# Design review of a nanobody against Methanofollis thioredoxin

Target, thioredoxin from Methanofollis: MDEDLELIRQRKQEALAARIAALRQGVIRVNDLNFTNMIQEHPLLVVDFSAEWCGPCRHLAPVFEGLAAELAGTVSFATCDIDESRGTASSFDIEVVPTIVFFSHGRAVGRLTGAVSGDVLRAHVRKVFELSE

Starting nanobody, numbered sequentially along the chain: EVQLQASGGGFVQPGGSLRLSCAASGATFSDNTMGWFRQAPGKEREFVSAINLGEPGTHYYADSVKGRFTISRDNSKNTVYLQMNSLRAEDTATYYCAWIREDSGGRGLRYWGQGTQVTVSS

Computed backbone of the complex, before any changes:
């Protein structure tokens, strides 16, 4: 009886730790040095181009992190600072922040501007990457 | 209509100092951000520094200027300053004051004033 309860508690703690670890690995940082590798290594990649001075970017961050956790294993999510990664930002003509660019198998296939809601972002991810359900 | 007037540029030797000023008129100060961007000939405009005008204010710096440049504000004059110390040849550029606002679509927009020239040469 007491031993059964202890096993159940231990399994719940291990499951929680695994979920926390997965959430912490949800959003990748990309920059001028690793960008090309990241779009090759992640078949479906969503990149949030942002800046430290950008208020709306800070509002998008928790939405972006939440969706990254929700779609972990299916879609990869990354952030790119436009002031630190000027070459990458210039390559995609990032003039407004935040700008979210969608990559499929190394090719840009869509983009959004502005701090959109989680529902809007989720719908675009599913549409652009042709995900069922 | 917001108008931004940048001033304080000039010629200086390496290691010298300059102080830029940017006065804003025609705008109501609130939780907006003002900052400085610069553009050297043949290069794209790049971020230098910004300050959030809300309370408490938050300061932002590009890595290339950290420790050398200090941004500050005087709310009574609707003015932002950039103190530039230990200037290098690489700091030579036209410096633009920017007003950074959020639109209704959650987009951070940058509005530019006229620039002021900073030239660092021996």
């Amino acid at each position: 009886m007491d031993e059964d309860l202890e096993l159940i508690r231990q399994r719940k703690q291990e499951a929680l730790a695994a979920r926390i670890a997965a959430l912490r690995q949800g959003v990748i940082r990309v920059n001028d040095l690793n960008f090309t590798n990241m779009i090759q290594e992640h078949p479906l990649l969503v990149v949030d181009f942002s800046a430290e001075w950008c208020g709306p970017c800070r509002h998008l961050a928790p939405v972006f992190e939440g969706l990254a956790a929700e779609l972990a294993g299916t879609v990869s999510f990354a952030t790119c600072d436009i002031d630190e990664s000027r070459g990458t930002a210039s390559s995609f003509d990032i003039e407004v922040v935040p700008t979210i660019v969608f990559f499929s198998h190394g090719r840009a296939v869509g983009r959004l501007t502005g701090a959109v809601s989680g529902d809007v972002l989720r719908a675009h991810v599913r549409k652009v990457f042709e995900l069922s359900e | 209509e917001v108008q931004l007037q940048a001033s304080g540029g000039g010629f200086v030797q390496p290691g010298g100092s300059l102080r830029l000023s940017c006065a804003a008129s025609g705008a109501t100060f609130s939780d907006n951000t003002m900052g400085w961007f610069r553009q050297a000939p043949g290069k794209e405009r790049e971020f230098v520094s910004a300050i959030n005008l809300g309370e408490p204010g938050t300061h932002y710096y590009a890595d290339s200027v950290k420790g050398r440049f200090t941004i500050s504000r005087d709310n009574s004059k609707n003015t932002v300053y950039l103190q530039m110390n230990s200037l290098r040849a690489e700091d030579t550029a036209t410096y633009y004051c920017a007003w950074i606002r959020e639109d209704s679509g959650g987009r951070g927009l940058r509005y530019w004033g006229q620039g002021t020239q900073v030239t660092v040469s021996s």

Every structure and binding effect described here is computed rather than measured.

Round 1. Predicted binding with A50->Q, I100->T and G108->A worsens sharply. In the starting binder, A50 in CDR2 grazes target W53, I100 in CDR3 packs against that ring, and G108 makes a backbone hydrogen bond to target V97. The variant has no reliable modelled pose. Two more polar side chains beside the tryptophan may be unfavorable, but the three replacements cannot be separated.

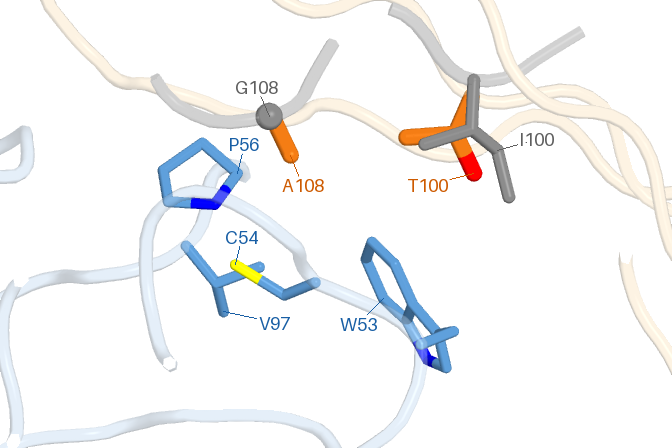
G108->A and I100->T, with old side chains in gray, new ones in orange, and target W53, C54, P56 and V97 in blue. Throughout, dashed lines are the polar contacts of just the one model drawn; the discussion ignores those that don't recur across predictions.

Round 2. Introducing T33->V and G106->D greatly decreases predicted affinity. Binder T33 in CDR1 originally brushes target W53, while binder G106 hydrogen-bonds to target A115, backbone to backbone. No convincing complex emerges afterward. Losing glycine's flexibility could disturb that bond, though losing the threonine hydroxyl may also matter.

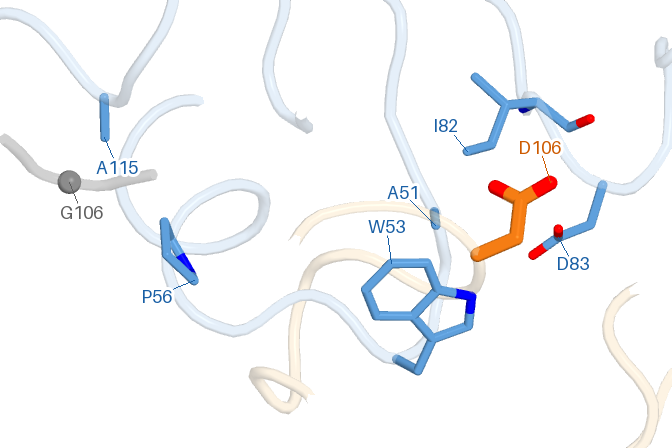
G106->D, laid onto the earlier design's pose, with target residues including W53, P56 and A115.

Round 3. Relative to the incumbent, still the starting design, N52->D and L109->R strengthen the predicted association. Neither original residue has a steady target contact. Now binder D52 in CDR2 forms a salt bridge with target R58, and binder R109 lies against target V96, as arginine's long hydrocarbon stem allows. Either gain might offset the loss of binder R110's hydrogen bond to the backbone of target E95. Both replacements carry forward.

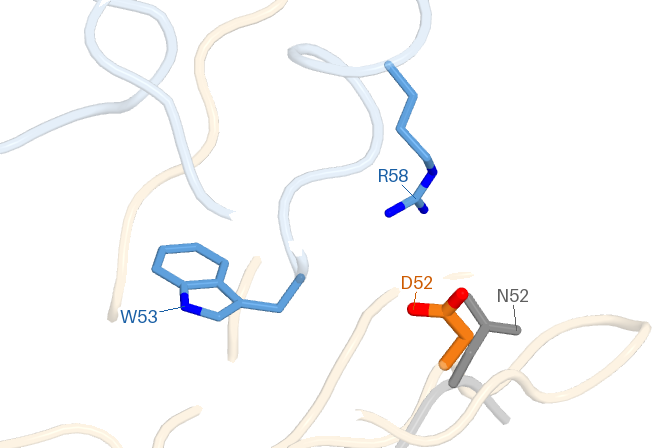
N52->D with target W53 and R58.

Round 4. With I100->T and G106->F, the binder likely ranks far below the incumbent. Binder I100 supplies nonpolar packing against target W53, and binder G106 supplies the backbone bond to target A115. The variant cannot be placed reliably. Threonine may cover the tryptophan poorly, phenylalanine may crowd the loop, or both.

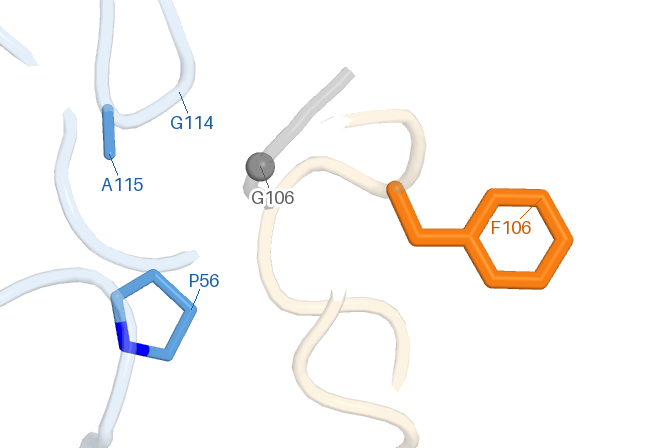
G106->F, laid onto the earlier design's pose, with target P56, G114 and A115.

Round 5. Predicted binding with R107->Y and R109->L worsens sharply. In the incumbent, both arginines rest on target V96, and R107 also reaches target T113. The variant has no dependable pose. Since the starting binder accommodates L109, suspicion leans toward the tyrosine, although it is not tested alone.

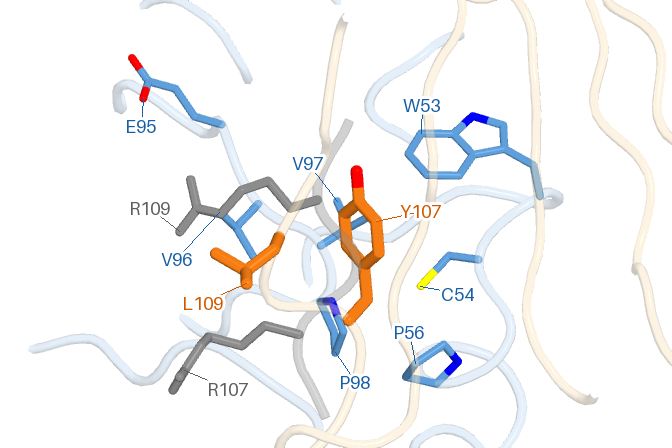
R107->Y and R109->L with target residues including E95, V96, V97 and P98.

Round 6. Introducing T33->Y and A50->I greatly decreases expected affinity. Both small binder residues sit at the edge of target W53, and enlarging them together leaves no credible complex. There may be little spare room around a ring already surrounded by binder F37, F47, Y60, I100 and R110.

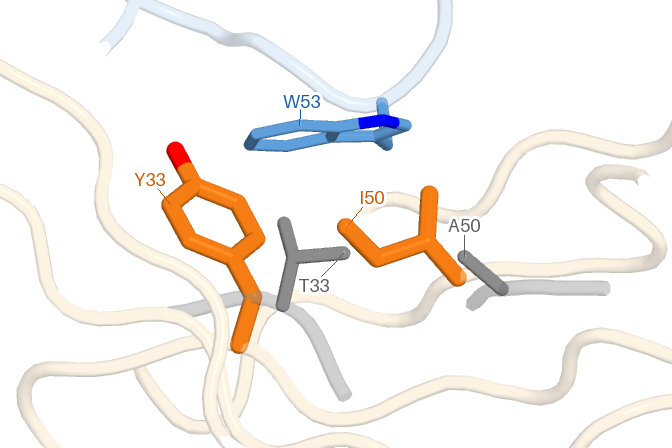
A50->I and T33->Y with target W53.

Round 7. Relative to the incumbent, D31->T, G105->D and G108->V strengthen the modelled association. Binder V108 keeps glycine's backbone bond to target V97 and adds packing against target W53, C54, P56 and V97, a nonpolar patch that plausibly suits a compact branched side chain. Binder position 105 goes from glancing contact to a backbone bond with target A115, while binder G106 now touches only lightly. Binder position 31 has no steady contact before or after, and binder D52 loses its salt bridge to target R58. Individual contributions are unresolved, and all three replacements carry forward.

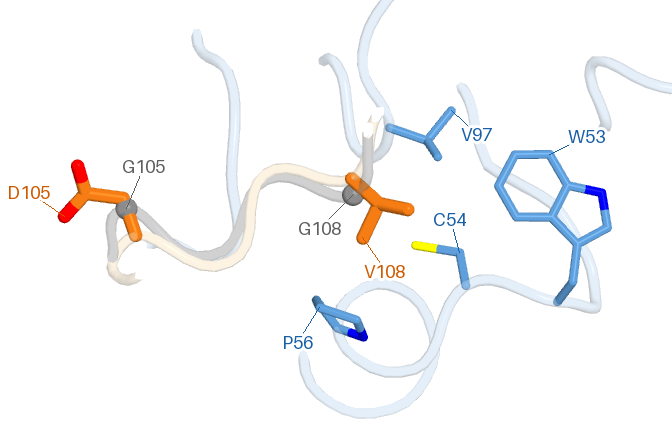
G108->V and G105->D with target W53, C54, P56 and V97.

Round 8. With T33->A, R109->Y and R110->S, the binder likely ranks far below the incumbent. Binder Y109 preserves the packing against target V96, but A33 loses its light touch on target W53, and S110 gives up arginine's packing there. The salt bridge between binder E46 and target R86 also disappears. Uncovering the tryptophan and losing that charge pair could both contribute.

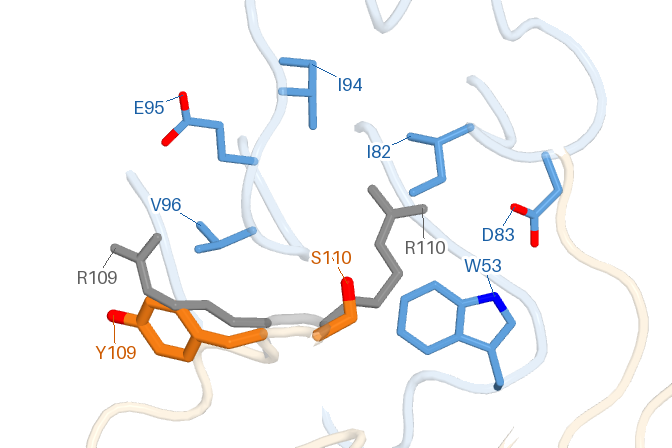
R110->S and R109->Y with target residues including W53, E95 and V96.

Round 9. Predicted binding with G106->Y, V108->M and R110->H worsens. Binder Y106 gains packing against target P56 and A115 and takes over the backbone bond to A115 from binder D105. Binder M108 keeps its backbone bond to target V97 but no longer packs against it. Binder H110 still meets target W53, while framework F37 loses that contact. The larger side chains at 106 and 108 may add contact in one place at the expense of fit elsewhere.

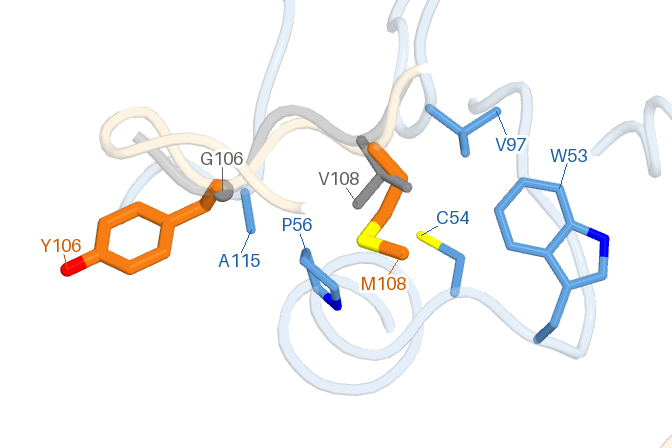
V108->M and G106->Y with target W53, C54, P56, V97 and A115.

Round 10. Introducing E102->D, D105->F and R110->K greatly decreases predicted affinity. The two conservative replacements keep their partners, binder D102 against target P56 and binder K110 against target W53. Binder F105, however, loses the backbone bond and only skims target G114 and A115, and binder R107 comes away from target V96. This suggests a poorly seated CDR3, without establishing which replacement is responsible.

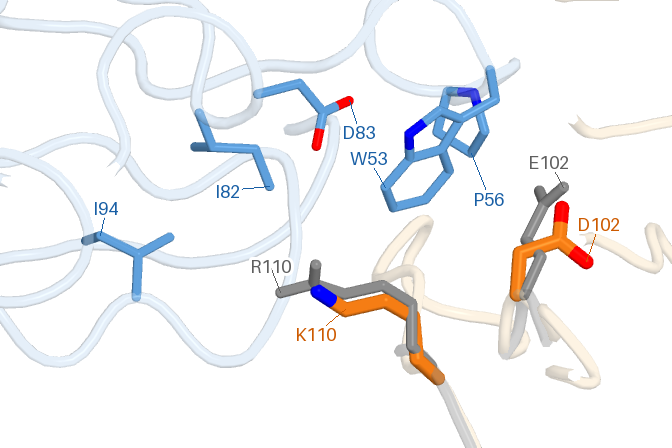
R110->K and E102->D with target residues including W53 and P56.

Round 11. Relative to the incumbent, G57->T and S104->D leave the predicted association about the same. Neither binder position, 57 in CDR2 or 104 in CDR3, has a steady target contact before or after, which fits the neutral result. The incumbent stays.

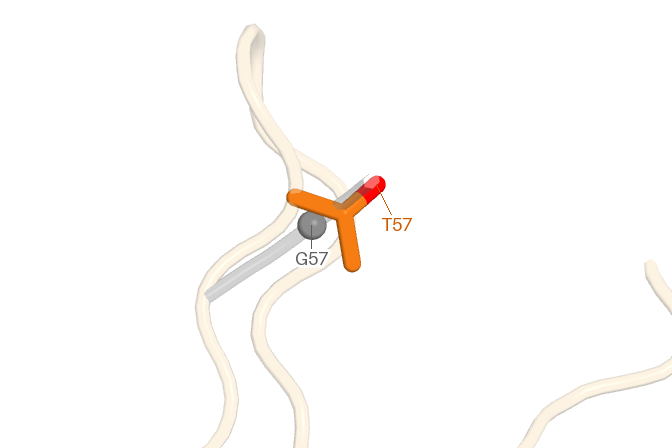
G57->T, with no target residue close enough to be drawn.

Round 12. With D52->N, R107->Y and R109->L, the binder likely ranks far below the incumbent. Binder position 52 loses an already faint contact with target R58. Binder Y107 keeps target V96 but trades target T113 for G114, while binder L109 only brushes V96. Binder D105 also loses its backbone bond to target A115. Together with round 5, this suggests that the surface prefers the long, flexible arginines to this more hydrophobic pair.

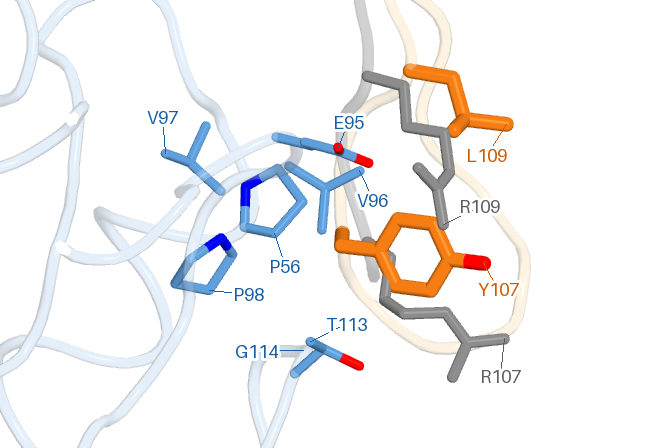
R107->Y and R109->L with target residues including V96, T113 and G114.

Round 13. Modelled binding with T33->Y, E102->I and G106->Y worsens sharply. In the incumbent, E102 rests against target P56, while T33 and G106 make only marginal contacts. The variant yields no trustworthy pose. Because Y106 is compatible with a pose in round 9, bulk at 33 or the loss of glutamate at 102 may be adding to the damage.

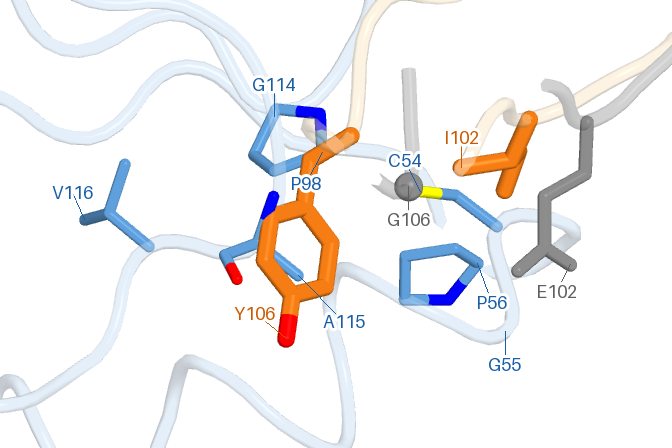
G106->Y and E102->I, laid onto the earlier design's pose, with target residues including P56, G114 and A115.

Round 14. Introducing G57->T, R101->D and S104->D increases predicted affinity. None of these binder positions contacts the target steadily, before or after. Since the other two replacements are neutral together in round 11, the gain points to R101->D in CDR3, at least in their company. The contacts do not explain it, although reversing the charge might alter the loop's shape or its longer-range electrostatics. All three carry forward.

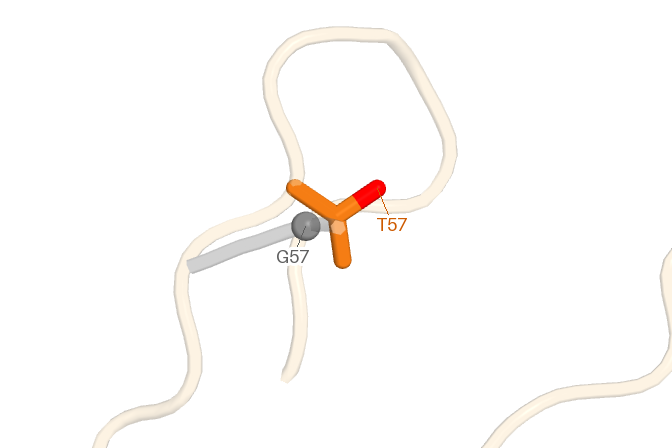
G57->T, with no target residue near enough to appear.

Round 15. Relative to the incumbent, D105->L, R107->G and R110->H greatly weaken the predicted association. Beforehand, binder D105 bonds to the backbone of target A115, binder R107 packs against target V96 and T113 and hydrogen-bonds to the latter, and binder R110 covers target W53. No reliable pose remains. Glycine cannot reproduce arginine's side-chain packing, but three contact points change at once.

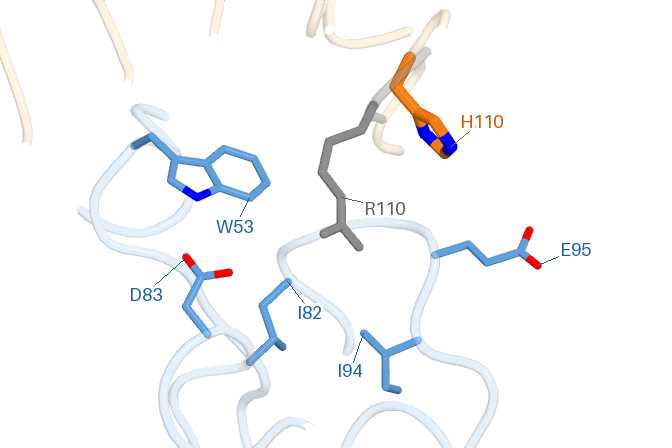
R110->H, laid onto the earlier design's pose, with target W53, I82, D83, I94 and E95.

Round 16. With R107->H and R110->I, the binder likely ranks far below the incumbent. The original arginines engage separate parts of the target, V96 and T113 for the first and W53 for the second. Without them the binder cannot be confidently placed, perhaps because the shorter replacements lack their reach and dependable positive charge.

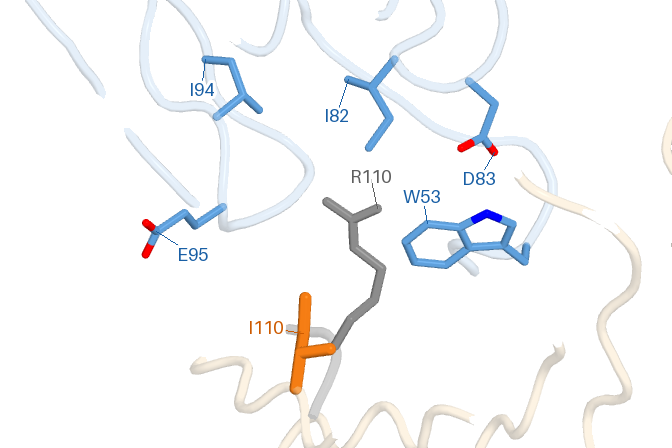
R110->I, laid onto the earlier design's pose, with target W53, I82, D83, I94 and E95.

Round 17. Predicted binding with T33->A, D105->P and R107->S worsens sharply. Binder A33 still grazes target W53. Binder P105 loses the bond to target A115, possibly because proline restricts the backbone and has no amide hydrogen, and binder S107 makes only glancing contacts. Elsewhere, binder A50 and D103 gain packing against target W53 and V96 respectively, while binder E102 and V108 lose theirs against target P56 and V97. The loop appears to settle into a poorer arrangement.

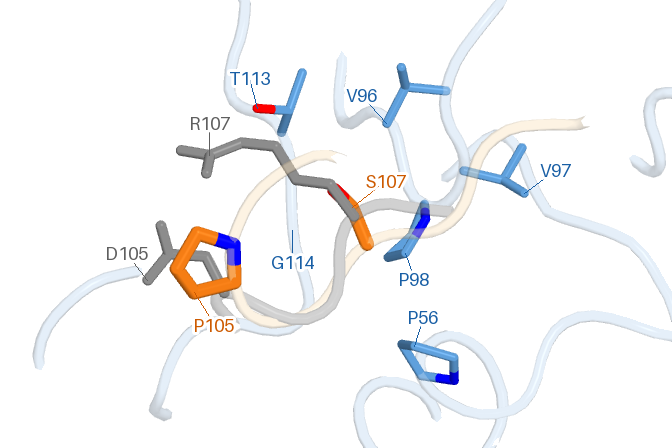
R107->S and D105->P with target P56, V96, V97, P98, T113 and G114.

Round 18. Introducing T33->R, E102->D and G106->I greatly decreases computed affinity. The replacements add bulk beside target W53, shorten the side chain resting on target P56, and put a branched residue where glycine skims target G114 and A115. Crowding is plausible, but there is no dependable pose to confirm it.

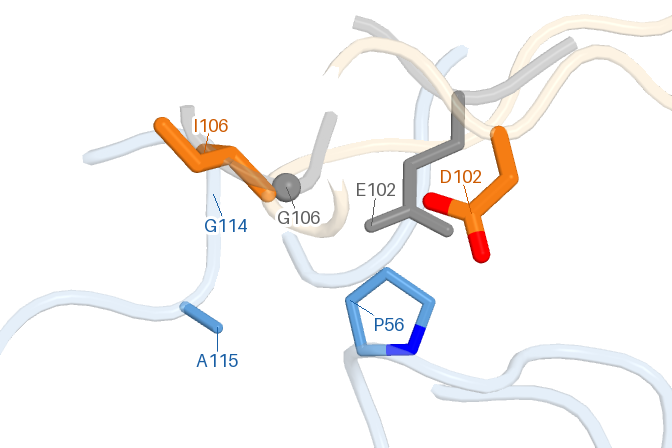
G106->I and E102->D with target P56, G114 and A115.

The best design is the incumbent from round 14, which is predicted to bind far better than the start and has a confidently modelled interface. It carries D31->T, N52->D, G57->T, R101->D, S104->D, G105->D, G108->V and L109->R.

Final nanobody: EVQLQASGGGFVQPGGSLRLSCAASGATFSTNTMGWFRQAPGKEREFVSAIDLGEPTTHYYADSVKGRFTISRDNSKNTVYLQMNSLRAEDTATYYCAWIDEDDDGRVRRYWGQGTQVTVSS

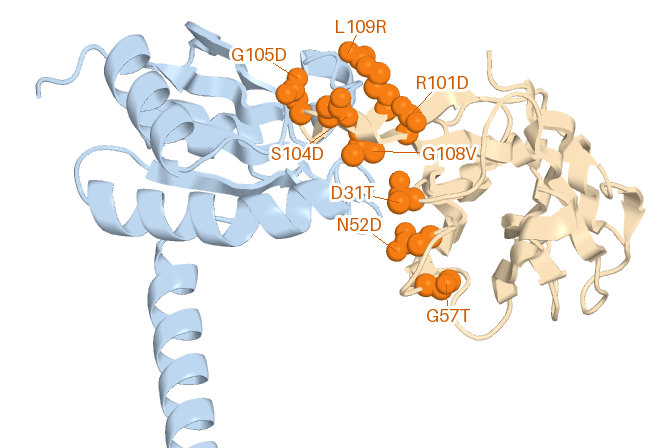
The whole final complex, with the target in pale blue, the binder in pale orange, and side chains that differ from the start as orange spheres.

The predictions favor a binder that surrounds target W53 with aromatic framework residues F37, F47 and Y60, nonpolar I100 and the long side chain of R110. At binder 108 they favor a compact hydrophobic residue, with valine covering target W53, C54, P56 and V97 while its backbone bonds to V97. Binder E102 rests on target P56, and acidic framework residues E44 and E46 meet target R86, though no framework position is tested by replacement.

Along target V96 and T113 to A115, the favored binder has arginines at 107 and 109, glycine at 106 and a backbone bond to A115, supplied by D105. Aspartate is also favored over arginine at binder 101, alongside T57 and D104, despite making no steady contact. The salt bridge from binder D52 appears dispensable.

The predictions argue against adding bulk at binder 33, 50 or 106, putting a large hydrophobic residue or proline at 105, making 100 polar, or replacing E102, R107 or R110. Each of these warnings comes from combined replacements, so none is proven for one position alone. Overall, the favored designs add close nonpolar packing beside target W53 while preserving CDR3's backbone bonds to target V97 and A115.